Antibody Fv design against a putative pterin-4-alpha-carbinolamine dehydratase from Actinomycetes

Target sequence: MAESRTPLDDGTIQTRLDELPDWHGDRSGITRVVELPSFPEAIAVVDAVAQVAEEMDHHPDIDIRWRTLTFHNVTYTENAVTALDLELARRIDDVVARHSG

Starting Fv, with the heavy chain (HC) and light chain (LC) each numbered sequentially: VH: DVQLQESGPSLVKPSQTLSLTCSVTGDSVSRDMWSWIRKFPGNRLEYMGFVMEGDYTEYNPSLKSRISITRDTSKNQYYLDLNSVTTEDTATYYCANIQDGYWGQGTLVTVSA VL: DIVLTQSPATLSVTPGNSVSLSCRASQSVRIYLHWYQQKSHESPRLLIKYTYVRMSGIPSRFSGSGSGTDFTLSINSVETEDFGMYFCQQTDLLPYTFGGGTKLEIK

The two are predicted to dock like this:
Amino acid sequence: MAESRTPLDDGTIQTRLDELPDWHGDRSGITRVVELPSFPEAIAVVDAVAQVAEEMDHHPDIDIRWRTLTFHNVTYTENAVTALDLELARRIDDVVARHSG
Amino acid sequence: DVQLQESGPSLVKPSQTLSLTCSVTGDSVSRDMWSWIRKFPGNRLEYMGFVMEGDYTEYNPSLKSRISITRDTSKNQYYLDLNSVTTEDTATYYCANIQDGYWGQGTLVTVSA
Amino acid sequence: DIVLTQSPATLSVTPGNSVSLSCRASQSVRIYLHWYQQKSHESPRLLIKYTYVRMSGIPSRFSGSGSGTDFTLSINSVETEDFGMYFCQQTDLLPYTFGGGTKLEIK
Repeated sequence: MAESRTPLDDGTIQTRLDELPDWHGDRSGITRVVELPSFPEAIAVVDAVAQVAEEMDHHPDIDIRWRTLTFHNVTYTENAVTALDLELARRIDDVVARHSG
Repeated sequence: DVQLQESGPSLVKPSQTLSLTCSVTGDSVSRDMWSWIRKFPGNRLEYMGFVMEGDYTEYNPSLKSRISITRDTSKNQYYLDLNSVTTEDTATYYCANIQDGYWGQGTLVTVSA
Repeated sequence: DIVLTQSPATLSVTPGNSVSLSCRASQSVRIYLHWYQQKSHESPRLLIKYTYVRMSGIPSRFSGSGSGTDFTLSINSVETEDFGMYFCQQTDLLPYTFGGGTKLEIK
């Protein structure tokens, strides 16, 4: 997994983001904003994402503002986006899809 | 489809209270955040405030104690009361759910003697 | 209050050309910056939410970018129905505020 923590350049990140159309950003971090129908549903998504993050040992920043969630992924030890951040984004998308129907 | 429609007087005299109603169809005012916004002559928009679940309100400090926003969940309506109006309160008033991007048609209220 | 400054105040463009509209915030609003279109005698129409998120039914020629204090609405290949007023709005800090608007008009 050492290679998965290697900083990616902006060109690689933008190519990978083509496959993650709900995510935006650059080398400094990638972000997705999602609204859920209610606050309890937003919290359920946060709980599910927490389990993914623990499994990966790689965690997003999560902002909870009522029923709006903001996920921000960056590898702080590298001060850059890495492959782990992109995989986390893919896993977060799966969680969101299952909870928003 | 969600629809919002403002109703109330189009003319109010200075020092009176401006009272408007927003009627909502296609969604419930018992949930979410319901706002009032106004547009002055010259295209300046001002966010006035909101009411939401639990009858929690937040108001623009510029309106201080002059404003009250309330709701009636049984009628699926929410209301604006703006006390002690002056000619500077002449504007087009919109009700809106800004979270989902639903706006009423707008109603022009003129304050004049 | 957070002041949103839009520039230019008026933008004249020939249909088919692309334009960029600027919104600058007096302090960071993070990603809580939204774009509206308002045509004469109509209510505002939400185009872009949270800097990037195009609302359902909004043509793909509209896109948003930026973060923090500097934000841009881009319109690729402007069409005649795009002319009107454009406002930015922030919802990061109460009271929520709007920019002064940019008028997009035909050249």

All structures and binding outcomes here are computed predictions, with no affinity measurements behind them.

Mutant 1. LC V53I lengthens a CDR-L2 residue that has no steady contact with the target. Predicted binding is essentially unchanged, so the starting design remains the current lead. I53 just grazes target V33, while LC Y32 gains a hydrogen bond to target T70 and LC D92 a salt bridge with target R65. These additions bring no evident benefit.

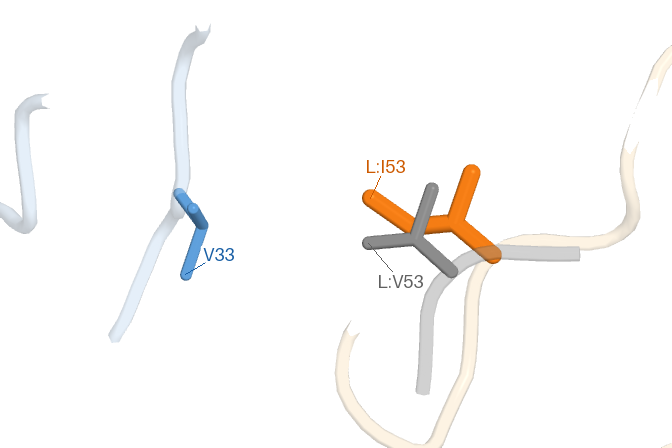
LC V53I beside target V33, with the old side chain in gray, the new one in orange and the target in blue. The close-ups each come from a single predicted structure, whose polar contacts are dashed; some don't hold up in repeat predictions, and the text doesn't count them.

Mutant 2. LC I31H/Y32W changes CDR-L1, where I31 packs against target V33, and Y32 lies against target R65 and hydrogen-bonds to D63. The pair is predicted to strengthen binding and becomes the current lead. H31 packs against target V33 and T70 and hydrogen-bonds to T70. W32 gives up the D63 bond but covers both R65 and T68. Broader ring contact with these strand residues probably helps, though neither mutation is tested alone.

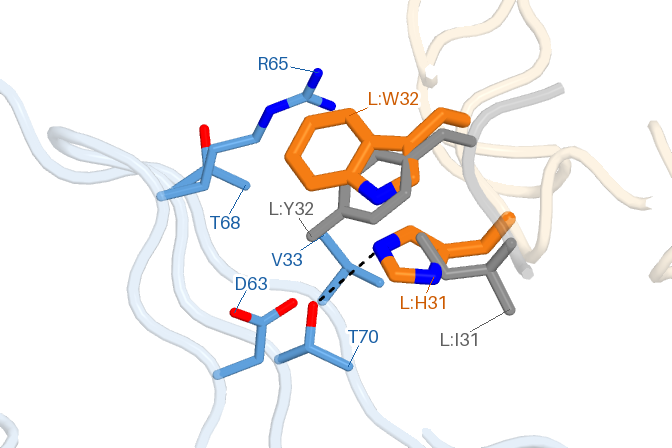
LC I31H/Y32W with target V33, D63, R65, T68 and T70.

Mutant 3. HC D100Y and LC T91L alter both CDR3 loops. D100 forms a salt bridge with target R67 while sitting near the like-charged E35, and the backbone of T91 hydrogen-bonds to target R65. The combination is predicted to weaken binding sharply and is dropped. No reliable binding mode emerges, so the lost salt bridge and the added bulk are only possible causes.

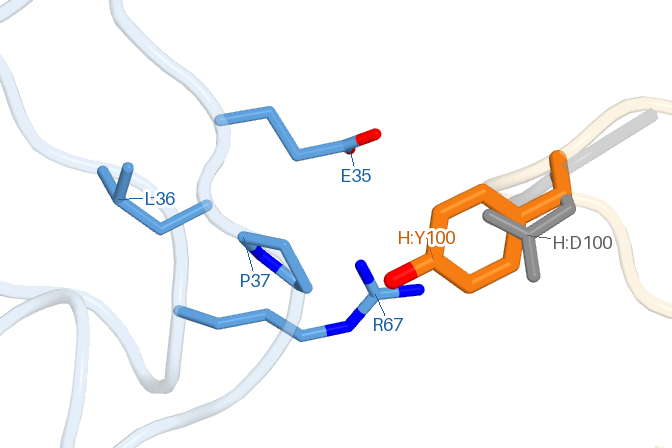
HC D100Y laid onto the earlier design's pose, with target E35, L36, P37 and R67.

Mutant 4. HC M52V/Q99T shortens two residues that pack against target W66, M52 in CDR-H2 and Q99 in CDR-H3. Q99 also lies against target E35 and hydrogen-bonds to E35 and T68. Predicted binding weakens greatly, and the lead stays. V52 loses steady contact, T99 only brushes target E35, W66 and R67, and HC M33 also comes away from W66. The shorter, branched side chains seem to lack the necessary reach.

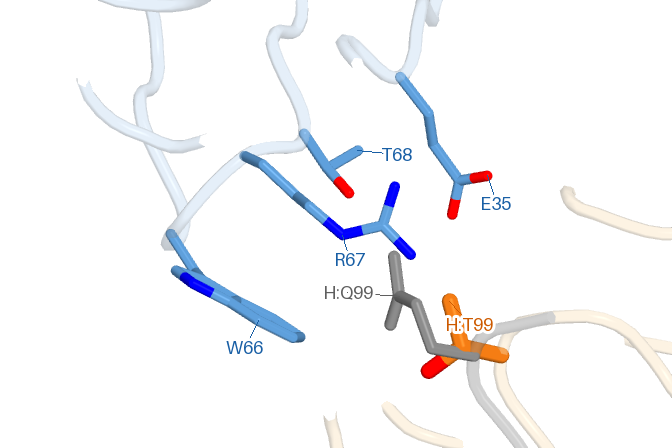
HC Q99T with target E35, W66, R67 and T68.

Mutant 5. LC R30I replaces a CDR-L1 arginine that forms a salt bridge with target D63 but lies close to the positive R65. This mutation is predicted to strengthen binding and is carried forward. I30 makes only glancing contact with R65, while LC Y50 stops packing against target E35 and LC T91 loses its backbone bond to R65. With no contact gained, relief of charge repulsion is the likeliest explanation, apparently outweighing the salt bridge.

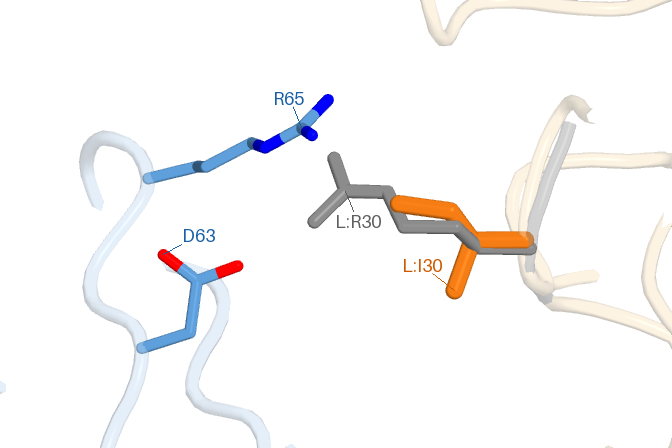
LC R30I with target D63 and R65.

Mutant 6. HC D32A comes with LC Y50D/Y52S. In CDR-H1, D32 packs against target W66 and pairs with R67. In CDR-L2, Y50 rests on target V33 and T68 and hydrogen-bonds to E35 and T68, while Y52 rests on target H24. The set is predicted to weaken binding severely and is discarded. The model cannot place this mutant with confidence. Removing two rings and a salt bridge at once may leave too little to anchor it.

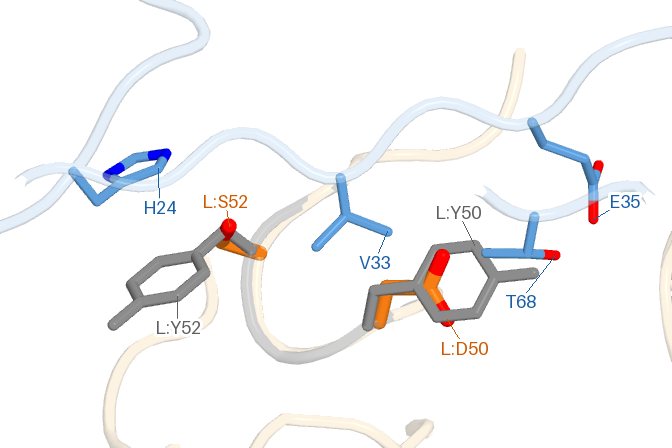
LC Y50D/Y52S laid onto the earlier design's pose, with target H24, V33, E35 and T68.

Mutant 7. LC Y52H/V53W exchanges the ring against target H24 and enlarges the valine that skims target V33. The prediction shows no real change in binding, and the current lead stands. H52 still packs against H24. W53 and LC Y50 now pack against target E35, and HC R31 hydrogen-bonds to the backbone of target P37. Why these extra contacts bring no gain is unclear.

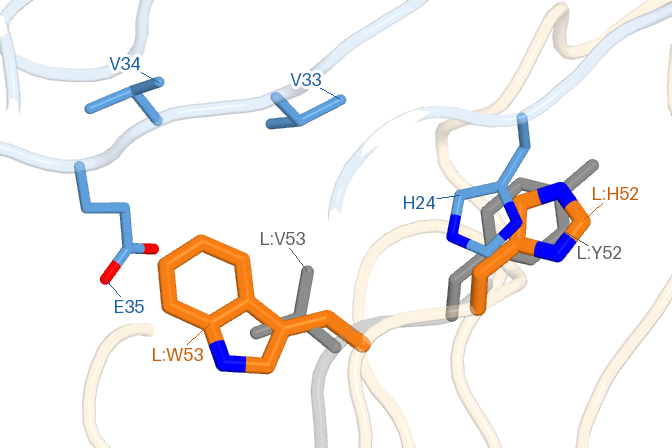
LC Y52H/V53W with target H24, V33, V34 and E35.

Mutant 8. LC Y50D/T91I replaces the tyrosine spanning target V33, E35 and T68, along with a threonine now only lightly touching target R65. Much weaker binding is predicted, so neither mutation is kept. The bound orientation is uncertain. Aspartate would remove the ring and put a negative charge near E35, but the bulkier I91 could also contribute.

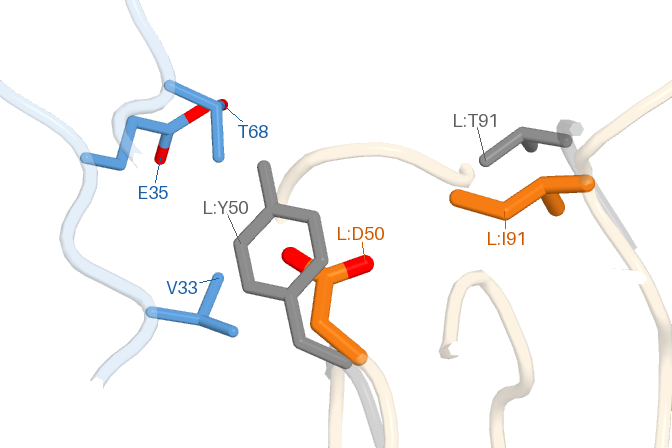
LC Y50D/T91I with target V33, E35 and T68.

Mutant 9. LC T91S removes a methyl group from that same CDR-L3 residue at the edge of target R65. Predicted binding holds level, and the lead is unchanged. S91 makes similarly faint contact, suggesting that the methyl contributes little.

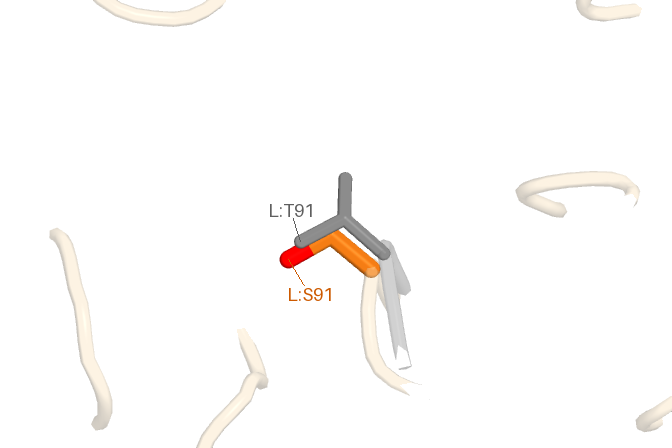
LC T91S, with no target residue close enough to be drawn.

Mutant 10. HC M33I/D100N is combined with LC Y50Q. M33, in CDR-H1, packs against target W66, D100 pairs with target R67 near E35, and Y50 bridges target V33, E35 and T68. Together they are predicted to weaken binding markedly and are set aside. No dependable complex is obtained. Asparagine and glutamine can still hydrogen-bond, but they lack the original charge and ring, respectively. The loss cannot be assigned to any one mutation.

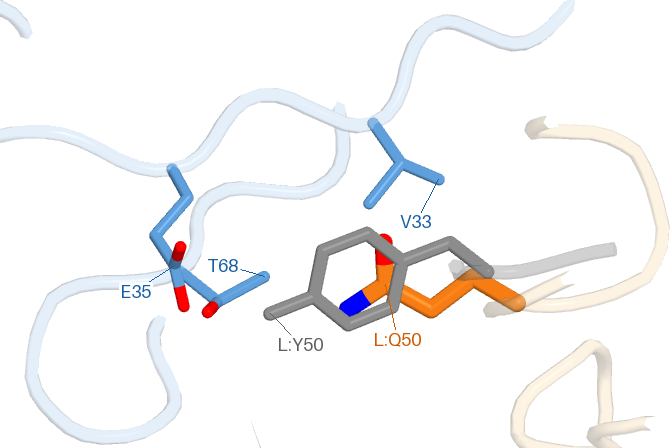
LC Y50Q with target V33, E35 and T68.

Mutant 11. LC Y52W/V53I/T91S changes the ring on target H24 and the residues that graze target V33 and R65. The trio is predicted to strengthen binding, and all three mutations enter the current lead. W52 extends across target H24 and T31, I53 now packs against V33, and S91 stays peripheral. T91S alone was neutral, as was V53I in the starting design. That points to the larger ring, perhaps together with I53, although Y52W is not isolated.

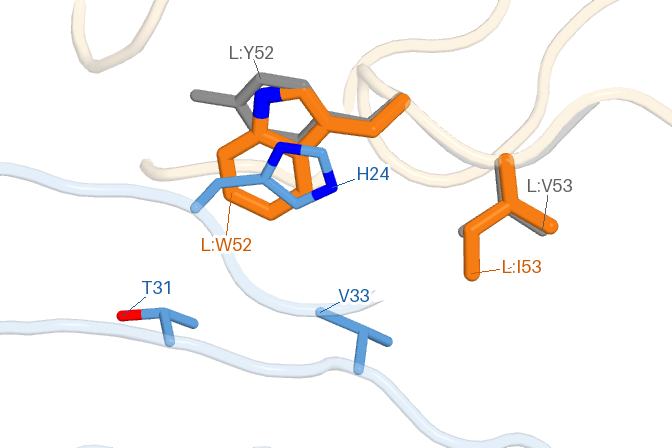
LC Y52W/V53I with target H24, T31 and V33.

Mutant 12. HC D32N and LC Y50S/I53T alter the aspartate against target W66 and R67, the tyrosine over target V33, E35 and T68, and the isoleucine on V33. The result is a predicted weakening of binding, and the lead is retained. N32 keeps the W66 packing but trades its salt bridge for a hydrogen bond to R67. S50 scarcely reaches V33, and T53 has no lasting contact. Reduced strand coverage and the lost charge pair could both matter.

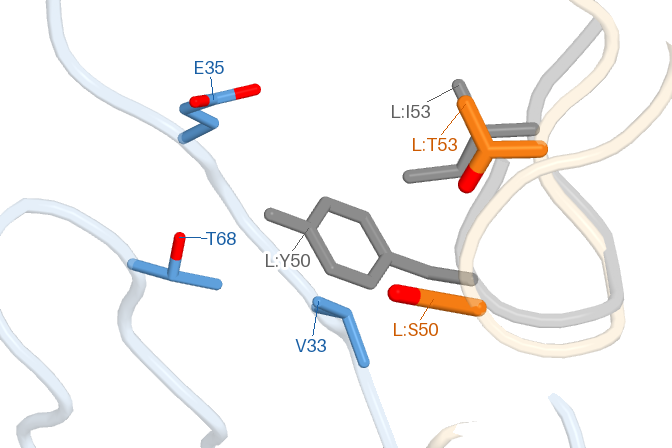
LC Y50S/I53T with target V33, E35 and T68.

Mutant 13. HC M52T accompanies LC Y50T/D92Y. M52 lies against target W66, Y50 covers target V33, E35 and T68, and D92 in CDR-L3 forms a salt bridge with target R65. Predicted binding weakens substantially, and the mutant goes no further. T52 and HC M33 both lose W66, echoing mutant 4. T50 keeps only V33, and Y92 bonds to R65 through its backbone. New contacts from LC W52 to target V33 and from the LC S91 backbone to R65 apparently cannot compensate.

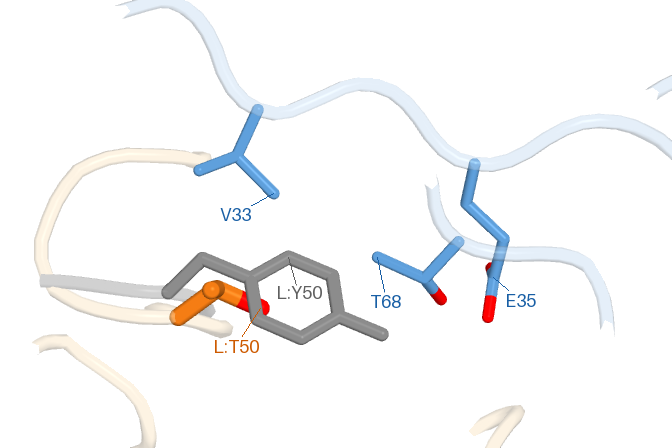
LC Y50T with target V33, E35 and T68.

Mutant 14. HC D32F is joined by LC W32Q/W52N. D32 engages target W66 and R67, W32 covers target R65 and T68, and W52 covers target H24 and T31. These mutations are predicted to weaken binding heavily and are not adopted. The complex cannot be modelled reliably. Small amides probably cannot replace the tryptophans' broad surfaces, and phenylalanine cannot form a salt bridge.

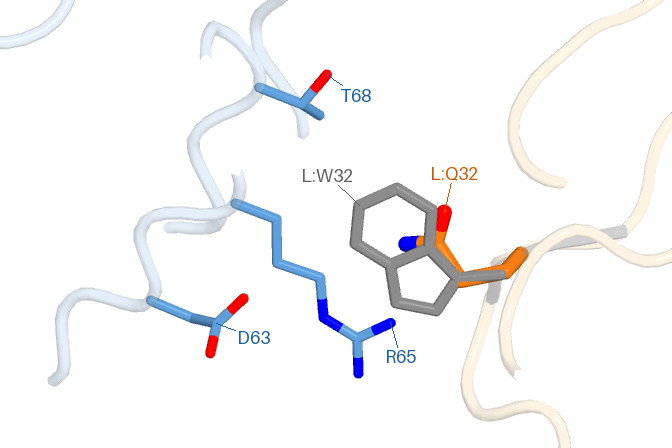
LC W32Q laid onto the earlier design's pose, with target D63, R65 and T68.

Mutant 15. LC Y50R/I53V/S91V changes the tyrosine on target V33, E35 and T68, its neighbor on V33, and the serine near target R65. Binding is predicted to be far weaker, leaving the current lead in place. Arginine could in principle pair with E35, but no trustworthy pose supports this. Losing the ring or crowding position 91 might be responsible.

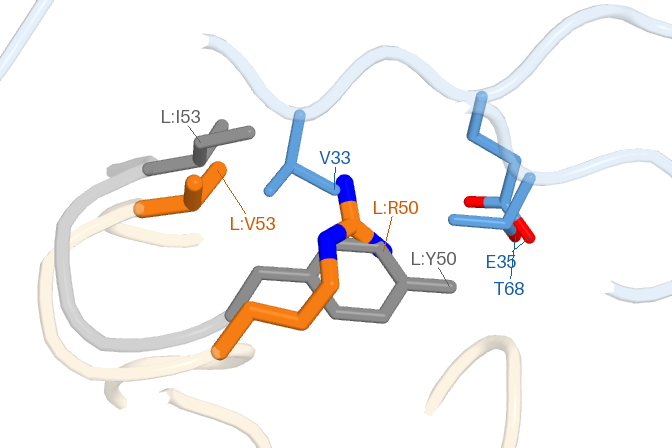
LC Y50R/I53V with target V33, E35 and T68.

Mutant 16. HC D32G/Q99K comes with LC D92G. The aspartates pair with target R67 and R65, respectively, D32 and Q99 pack against target W66, and Q99 also touches and hydrogen-bonds to target E35. A large weakening of binding is predicted, so the lead holds. K99 forms a salt bridge with E35, packs against W66 and R67, and hydrogen-bonds to target T68. The LC S91 backbone also bonds to R65. The glycines keep only faint contacts, however, and their lost salt bridges plausibly outweigh these gains.

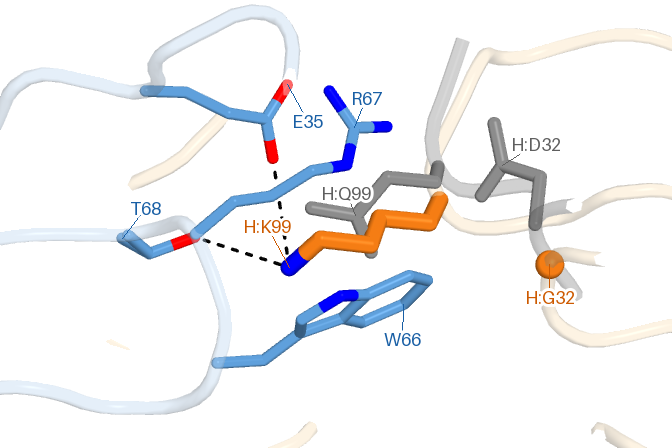
HC D32G/Q99K with target E35, W66, R67 and T68.

The best design overall is mutant 11, which carries LC R30I/I31H/Y32W/Y52W/V53I/T91S and the original HC. It has a confidently modelled interface and is predicted to bind much more strongly than the starting Fv.

Final sequence: VH: DVQLQESGPSLVKPSQTLSLTCSVTGDSVSRDMWSWIRKFPGNRLEYMGFVMEGDYTEYNPSLKSRISITRDTSKNQYYLDLNSVTTEDTATYYCANIQDGYWGQGTLVTVSA VL: DIVLTQSPATLSVTPGNSVSLSCRASQSVIHWLHWYQQKSHESPRLLIKYTWIRMSGIPSRFSGSGSGTDFTLSINSVETEDFGMYFCQQSDLLPYTFGGGTKLEIK

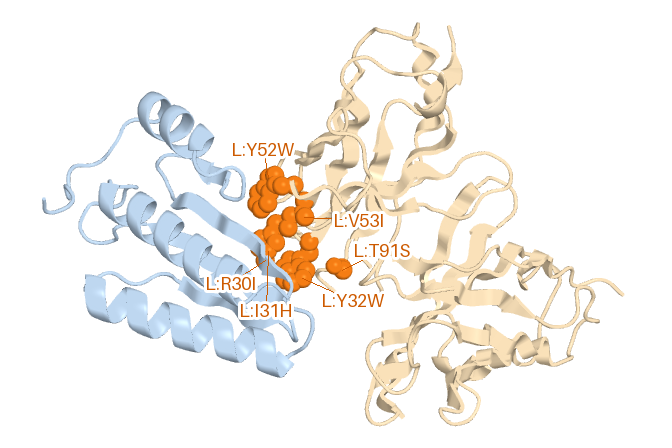
The final complex, with the target in pale blue, the binder in pale orange and the side chains that differ from the start as orange spheres.

Against this target, the predictions favor broad LC coverage of the strands: histidine at 31 against target V33 and T70, tryptophan at 32 over R65 and T68, tryptophan at 52 over H24 and T31, and isoleucine at 53 on V33. LC Y50 supplies both a ring and hydrogen bonds at target V33, E35 and T68. Every mutant replacing it fares worse, although each carries other mutations too.

At the target's W66 and R67 loop, the predictions favor keeping the long side chains of HC M33, M52 and Q99 against the tryptophan, with HC D32 and D100 paired to the arginine. LC D92 likewise complements target R65, and framework residue LC K49 complements target E35.

The predictions argue against arginine at LC 30, next to target R65, where neutral isoleucine does better. They also disfavor shortening the residues around W66 or removing the paired aspartates, though that evidence comes from combined mutations. Serine or threonine suits LC 91, whereas leucine, isoleucine and valine appear there only in mutants predicted to bind far more weakly.